Researcher: The target is YjdI, an uncharacterized protein from Escherichia coli O157:H7. Its site is mostly loops, with a few strand and helix residues, and the binder is an 88-residue miniprotein.

Target sequence: MDQALLDGGYRCYTGEKIDVYFNTAICQHSGNCVRGNGKLFNLKRKPWIMPDEVDVATVVKVIDTCPSGALKYRHK

Starting binder: GPPAILEVFVIPEKDGKHVVAAVMDEDGDVKALTLPNKKFSKKDREEFRKLIKEFVKEKGRKVSDKDVDRAIDEVDSKGEKKVTLLVN

Computed backbone of the complex, before any changes:
């Protein structure tokens, strides 16, 4: 886990090969990430972010296209 | 103690016909439902109100019906909108 992200208000969603971090306070809810990949992001699911539902390259690509900084990732 | 902060928001789905209407806390816990992408019907408002009140109750908090209805009114439009809801 990346302690600096946790200290910055991000919550960690753990995967086997990659972790996704999300910060509610930064998020503008633009929908780009949710609409970009419904297997990775699904607001009607608990937890709503599941990194292991897609390959690592897909996680990286989807998050890199999100401009707000509310989403980060860390490889394991 | 200080009030908790919730975000109430809608996100259009790719089909252009639906929105995901949601409430999320500071920790990223969320409840959501799918509603038509139009001004909320009376039934859809009632469902969204119920979802928000259940979420607030699950967090051990309280919120007035007036504040919930105001939050729903503010997001009741097409497009991506959010509003902050303070709960006690």
């Amino acid at each position: 886990m990346d302690q600096a992200l946790l200290d910055g208000g991000y919550r960690c969603y753990t995967g086997e090969k990659i972790d996704v971090y999300f910060n509610t306070a930064i998020c503008q809810h633009s929908g780009n990430c949710v609409r970009g990949n419904g297997k990775l992001f699904n607001l009607k699911r608990k937890p709503w972010i599941m990194p292991d539902e897609v390959d690592v390259a897909t996680v990286v690509k989807v998050i890199d296209t999100c401009p707000s900084g509310a989403l980060k990732y860390r490889h394991k | 103690g200080p009030p908790a902060i919730l975000e109430v928001f809608v996100i259009p789905e790719k089909d252009g016909k639906h929105v995901v209407a949601a409430v999320m806390d500071e920790d990223g816990d969320v409840k959501a439902l799918t509603l038509p992408n139009k001004k909320f019907s009376k039934k859809d408002r009632e469902e969204f109100r119920k979802l928000i009140k259940e979420f607030v109750k699950e967090k051990g908090r309280k919120v007035s019906d007036k504040d919930v209805d105001r939050a729903i009114d503010e997001v009741d439009s097409k497009g991506e909108k959010k509003v902050t809801l303070l709960v006690n």

How do they meet?

Modeller: All structures and outcomes here are computed rather than measured, with each change judged by how a structure prediction rates the interface. Binder Phe9, Val20, Met24, Val30 and Ala32 cover a patch formed by target Phe22, Thr24, His29, Leu43 and Trp48. Around it, target Arg11, Arg35 and Lys44 make polar contacts. Each mutant is compared with its parent, the best design so far.

Researcher: What do the binder replacements Ala32Ser, Leu33His and Glu80Gly do?

Modeller: Predicted affinity is lower. In the third strand, Ser32 adds hydrogen bonds to the backbone of target Leu43 and Lys44, while His33, like the leucine, only grazes Lys44. Gly80 gives up a loop salt bridge to target Arg35, but the loss cannot be pinned on one replacement.

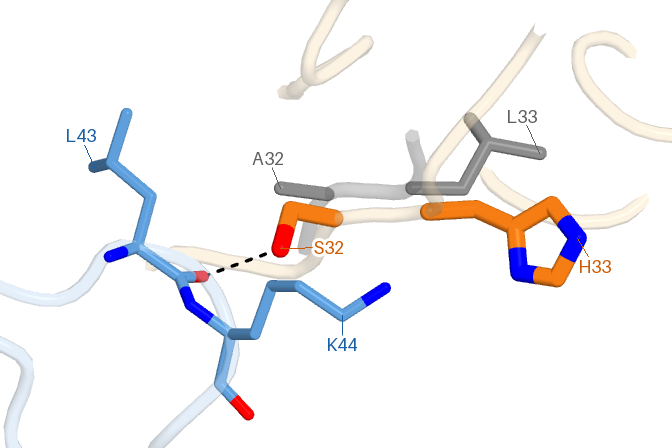
Ala32Ser and Leu33His near target Leu43 and Lys44, with old side chains gray, new ones orange and target residues blue. In every panel, a dashed line is a polar contact in that particular model; only those that persist from model to model count as bonds in the text.

Researcher: What about Ile5Thr with Gly28Ser?

Modeller: That mutant ranks far worse. Ile5, in the first strand, has no steady target contact, whereas the backbone of Gly28, in the third, hydrogen-bonds to target Thr24 and Trp48. The mutant cannot be placed reliably, so its contacts offer no explanation.

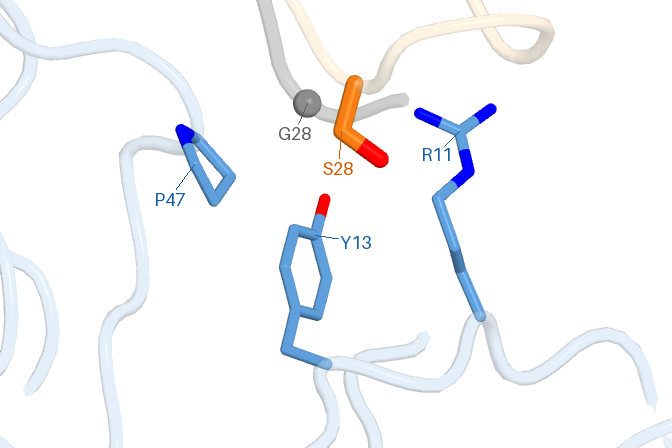
Gly28Ser near target Arg11, Tyr13 and Pro47, with the parent laid onto the new pose.

Researcher: And Gly28Ser with Lys31Glu?

Modeller: It comes out far behind in the prediction. Lys31, also in the third strand, has no lasting contact to lose, and again the docking is uncertain. Both mutants share Ser28, but neither tests it alone.

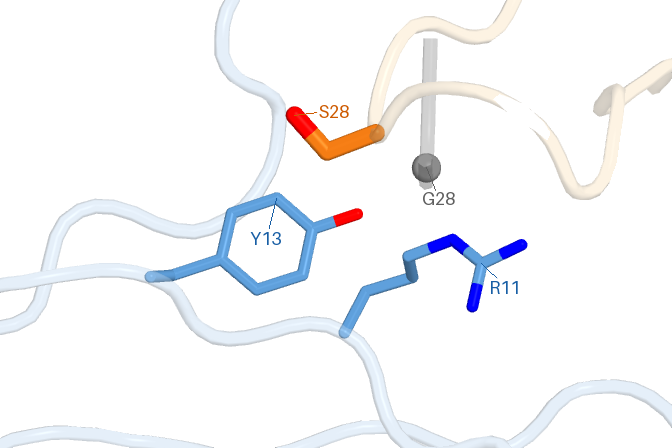
Gly28Ser near target Arg11 and Tyr13, with the parent overlaid on the new pose.

Researcher: How do Lys14Gln, Asp27Tyr and Gly28Asp fare?

Modeller: This is expected to be a weaker binder. In the loops, Gln14 still rests on target Arg35 but loses the hydrogen bond to its backbone, and Tyr27 keeps a backbone bond to target Arg11 while adding packing. Asp28 hydrogen-bonds to target Tyr13 and Thr24 and touches Phe22, but the bond to Trp48 goes. Binder Met24 also leaves Phe22 and Thr24, so the new contacts may come at the expense of better ones.

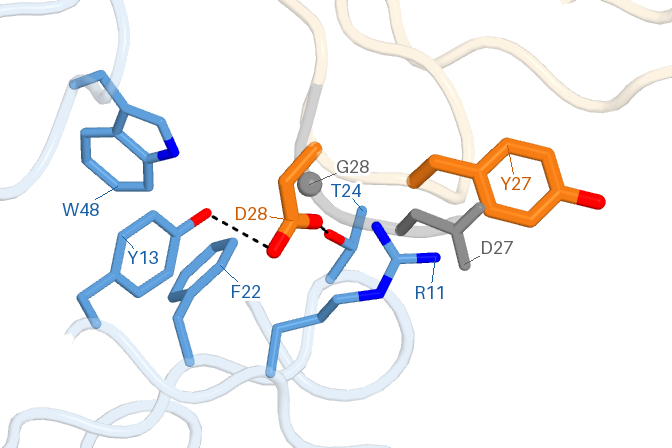
Gly28Asp and Asp27Tyr among target Arg11, Tyr13, Phe22, Thr24 and Trp48.

Researcher: What happens with Phe9Ser and Met24Phe?

Modeller: Predicted affinity is much lower, and no dependable pose emerges. In the parent, first-strand Phe9 lies against target His29 and Leu43, and second-strand Met24 fits among Phe22, Thr24, His29 and Trp48. Serine removes a broad nonpolar surface, while phenylalanine puts a rigid ring where a flexible chain sits. Either could spoil the fit.

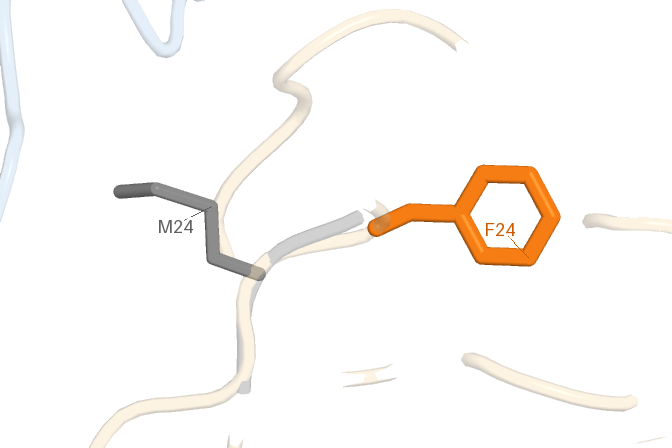
Met24Phe with the parent laid onto the new pose and no target residue near enough to draw.

Researcher: And Leu6Trp with Gly28Ser?

Modeller: This mutant ranks better and becomes the parent. Ser28 keeps the backbone bond to target Trp48, trades Thr24 for Tyr13 and packs against Phe22. Trp6, in the first strand, makes no steady target contact, just like the leucine. Since serine also appears in two mutants that rank far worse, its value seems to depend on its companion, in a way the contacts don't explain.

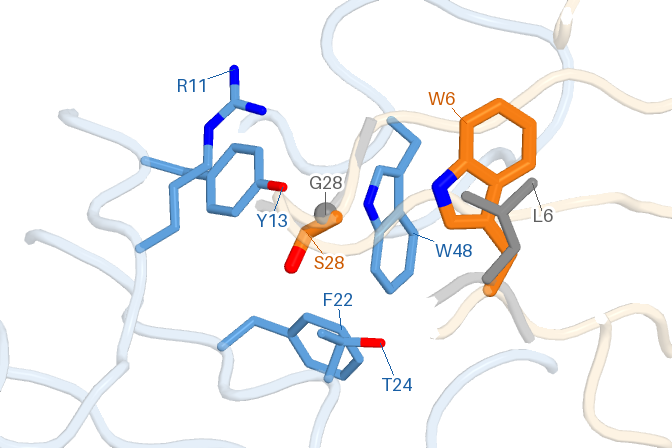
Gly28Ser and Leu6Trp, shown with target Arg11, Tyr13, Phe22, Thr24 and Trp48.

Researcher: What do Ile11Asp and Glu80Thr do?

Modeller: They are expected to give a much weaker binder. First-strand Ile11 leans on target Val34 and Arg35, which Asp11 hardly reaches. Thr80 exchanges bonds to target Gly31 and Arg35 for contacts with His29 and Ser30. Putting a charge where a nonpolar side chain packs is a plausible cost, though it is not isolated here.

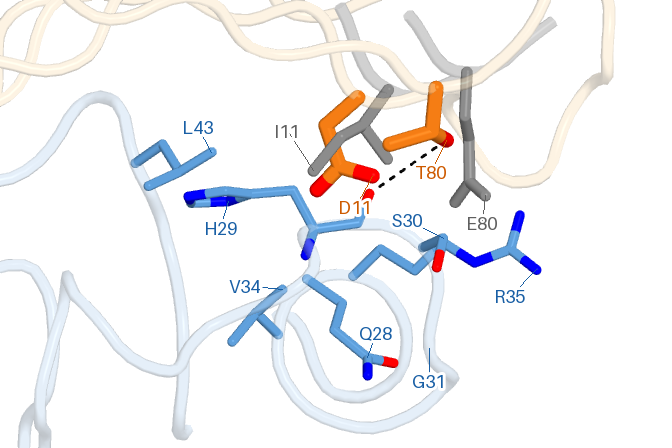
Glu80Thr and Ile11Asp near target His29, Ser30, Gly31, Val34 and Arg35.

Researcher: How about Pro12Ser, Asp29Gln and Glu58Asp?

Modeller: The mutant comes out behind in the prediction. First-strand Ser12 gains a backbone bond to target Arg35, and helix position 58 loses only a glancing contact with target Lys46. In the third strand, neutral Gln29 cannot keep the salt bridge from Asp29 to target Arg11, which may be the main cost.

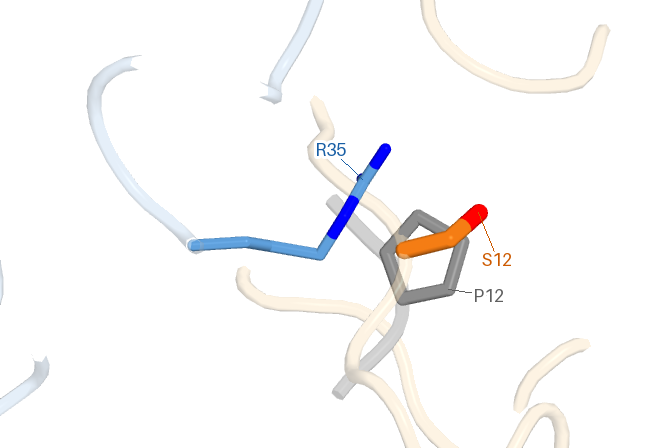
Pro12Ser beside target Arg35.

Researcher: And Pro12Trp, Val20Ile and Val30Phe?

Modeller: Together they rank worse. Trp12 bonds through its backbone to target Arg35, second-strand Ile20 extends from target Leu43 to Lys44, and third-strand Phe30 adds target Lys46 to its contacts with Leu43 and Trp48. However, binder Ser28 loses its backbone bonds to Tyr13 and Trp48. The extra bulk may be pushing that strand out of position.

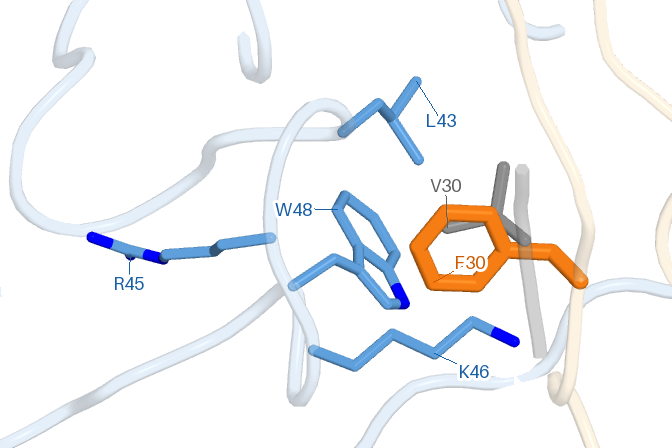
Val30Phe among target Leu43, Arg45, Lys46 and Trp48.

Researcher: What about Pro12Trp with Met24Ala and Thr34Trp?

Modeller: Predicted affinity is far lower, with no trustworthy placement. Alanine is probably too short to replace Met24 against target Phe22 and Trp48, and tryptophan removes the hydroxyl of third-strand Thr34, which hydrogen-bonds to target Lys44. Pro12 only skims target Arg35 in the parent. Their separate effects are unknown.

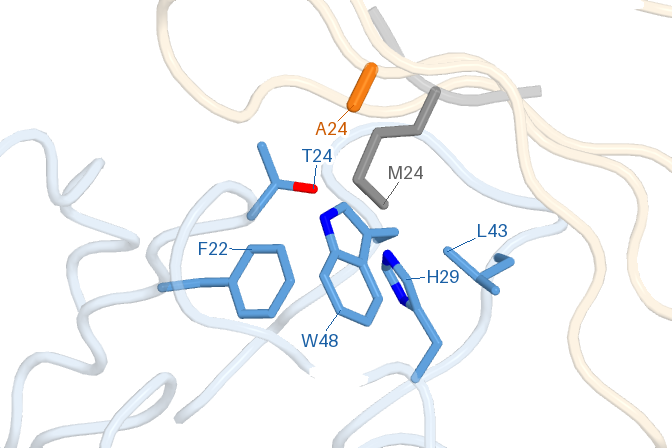
Met24Ala facing target Phe22, Thr24, His29, Leu43 and Trp48.

Researcher: How does Phe9Thr with Asp25Gln compare?

Modeller: It ranks far worse, and the binder sits differently. Thr9 still meets target Leu43 but no longer covers His29, while second-strand Gln25 loses a marginal contact with target Thr24. Both mutants with a small polar residue at position 9 fall far behind, suggesting that the ring matters.

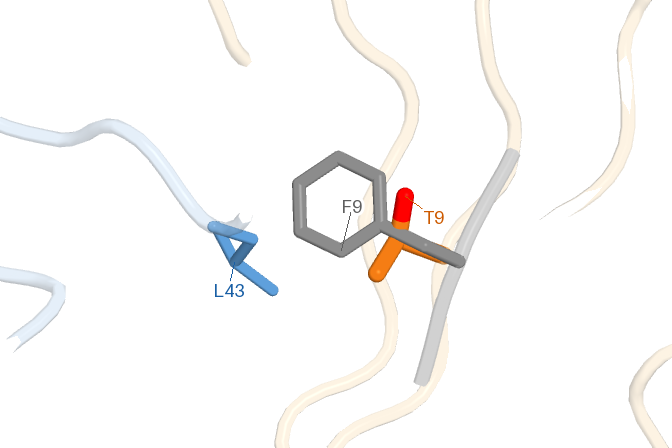
Phe9Thr near target Leu43, with the parent superimposed on the new pose.

Researcher: And Phe40Leu with Glu80Gly?

Modeller: Predicted affinity is essentially unchanged, so the parent stays. Loop position 40 has no steady target contact with either side chain. Gly80 loses the bonds to target Gly31 and Arg35, while binder Glu7 and Lys14 gain hydrogen bonds. The Glu80 salt bridge therefore looks dispensable, or at least easily compensated.

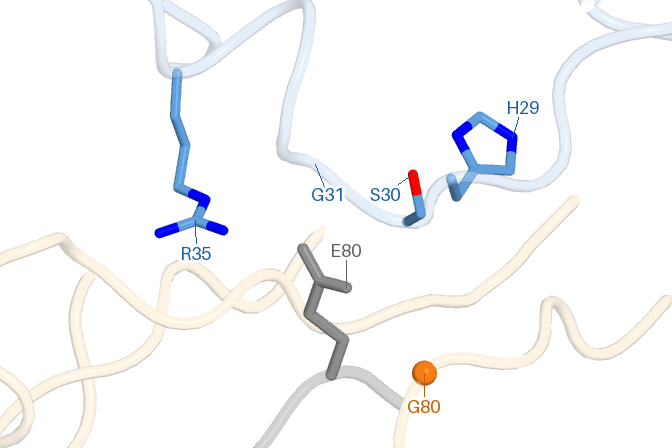
Glu80Gly near target His29, Ser30, Gly31 and Arg35.

Researcher: What comes of Met24Tyr and Lys82Ser?

Modeller: A much weaker binder is expected, and its pose is unresolved. In the parent, loop residue Lys82 hydrogen-bonds to the backbone of target Cys27 and lies along His29, a reach serine probably lacks. Tyrosine may not fit against target Phe22 and Trp48 as methionine does. Phenylalanine, alanine and tyrosine at position 24 all accompany large losses, though always with other replacements.

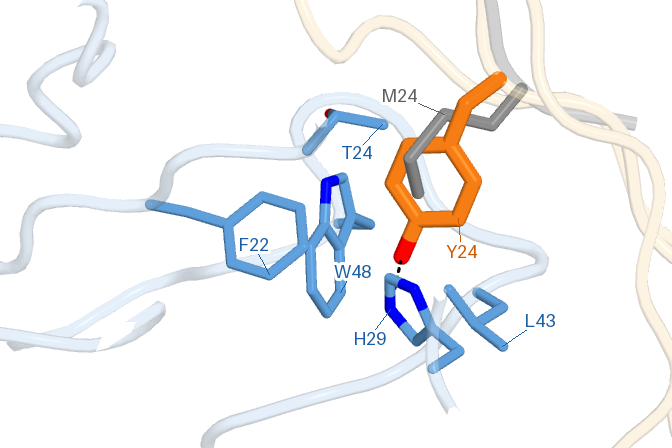
Met24Tyr facing target Phe22, Thr24, His29, Leu43 and Trp48.

Researcher: What about Glu7Asp and Lys81Pro?

Modeller: This mutant comes out slightly ahead in the prediction and is the new parent. First-strand Glu7 only brushes target His29, whereas Asp7 hydrogen-bonds to it, perhaps because the shorter chain positions its carboxylate better. Loop position 81 has no steady target contact before or after, and neighboring Glu80 loses its bond to target Gly31. Either replacement could supply the small gain.

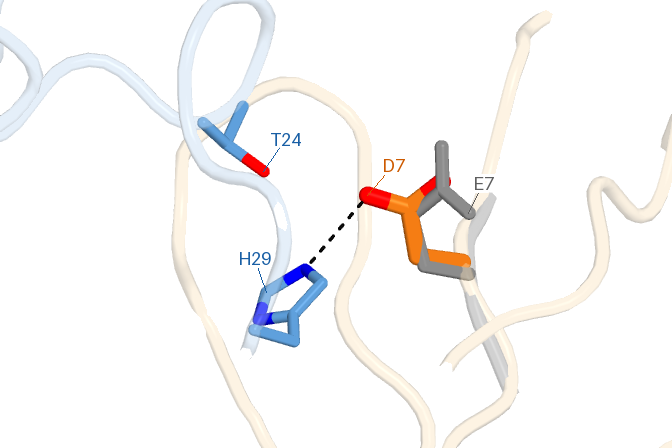
Glu7Asp beside target Thr24 and His29.

Researcher: And Lys31Glu, Glu80Pro and Thr84Pro?

Modeller: Predicted affinity is higher, and all three are carried forward. Where Lys31 has no steady partner, Glu31 forms a salt bridge with target Lys46, and binder Val30 gains a backbone bond to that lysine. Position 80 and fourth-strand position 84 make no lasting target contact in either design. The charge reversal is a likely contributor, although the prolines may affect the binder's shape. Lys31Glu also appears in an earlier mutant that ranks far worse, so context seems to matter.

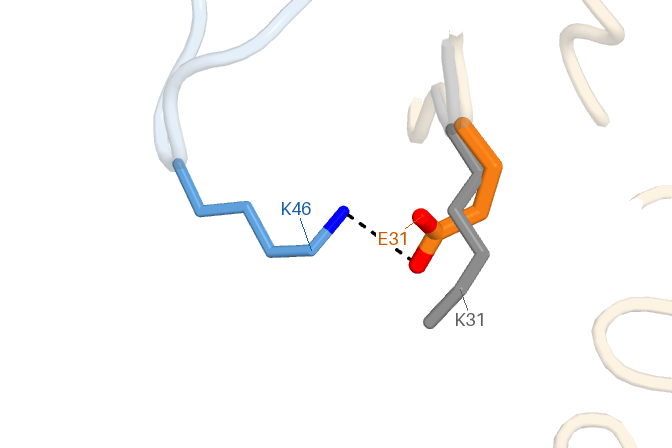
Lys31Glu beside target Lys46.

Researcher: How do Ser28Thr and Val30Met fare?

Modeller: They rank far worse. Thr28 keeps its backbone bonds, adds a hydrogen bond to target Tyr13 and spreads onto Arg11 and Thr24. Met30 still covers target Leu43 and Trp48 but loses the backbone bond to Lys46. Binder Asp7 also lets go of target His29, and binder Ile11 of target Gly31. Larger side chains here may shift the rest of the interface, though the contacts hardly explain so large a drop.

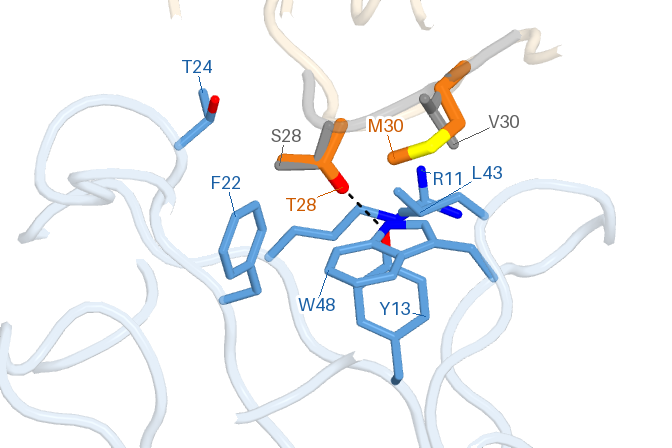
Ser28Thr and Val30Met among target Arg11, Tyr13, Phe22, Thr24, Leu43 and Trp48.

Researcher: Which design is best overall?

Modeller: The one carrying Leu6Trp, Glu7Asp, Gly28Ser, Lys31Glu, Glu80Pro, Lys81Pro and Thr84Pro. It ranks far better than the start, with moderate confidence in its predicted interface.

Its sequence is: GPPAIWDVFVIPEKDGKHVVAAVMDEDSDVEALTLPNKKFSKKDREEFRKLIKEFVKEKGRKVSDKDVDRAIDEVDSKGPPKVPLLVN

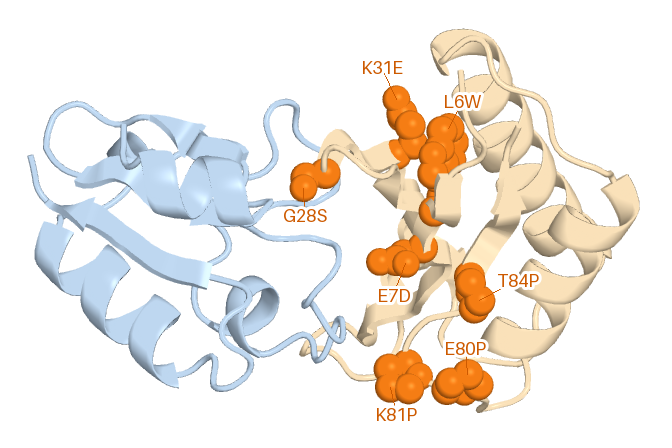
The final complex, with the target pale blue, the binder pale orange and side chains that differ from the start as orange spheres.

Researcher: What does this target want from a binder?

Modeller: The predictions favor a nonpolar strand surface over target Phe22, His29, Leu43 and Trp48, with an aromatic Phe9, a flexible Met24 and compact Val20, Val30 and Ala32. Nearby, binder Ile11 seems best left nonpolar. In the right context, a small Ser28 supports backbone bonds to target Tyr13 and Trp48.

At the rim, they favor acidic side chains: binder Asp29 for target Arg11, Glu31 for target Lys46 and, more tentatively, Asp7 for target His29. Binder Lys14, Thr34 and Lys82 supply further hydrogen bonds, while position 80 appears not to need a charge.

They disfavor small polar residues at binder position 9, aspartate at 11, rings or alanine at 24, loss of the charge at 29, and anything larger than serine at 28 or valine at 30. Every mutant combines replacements, so each of these preferences is an inference.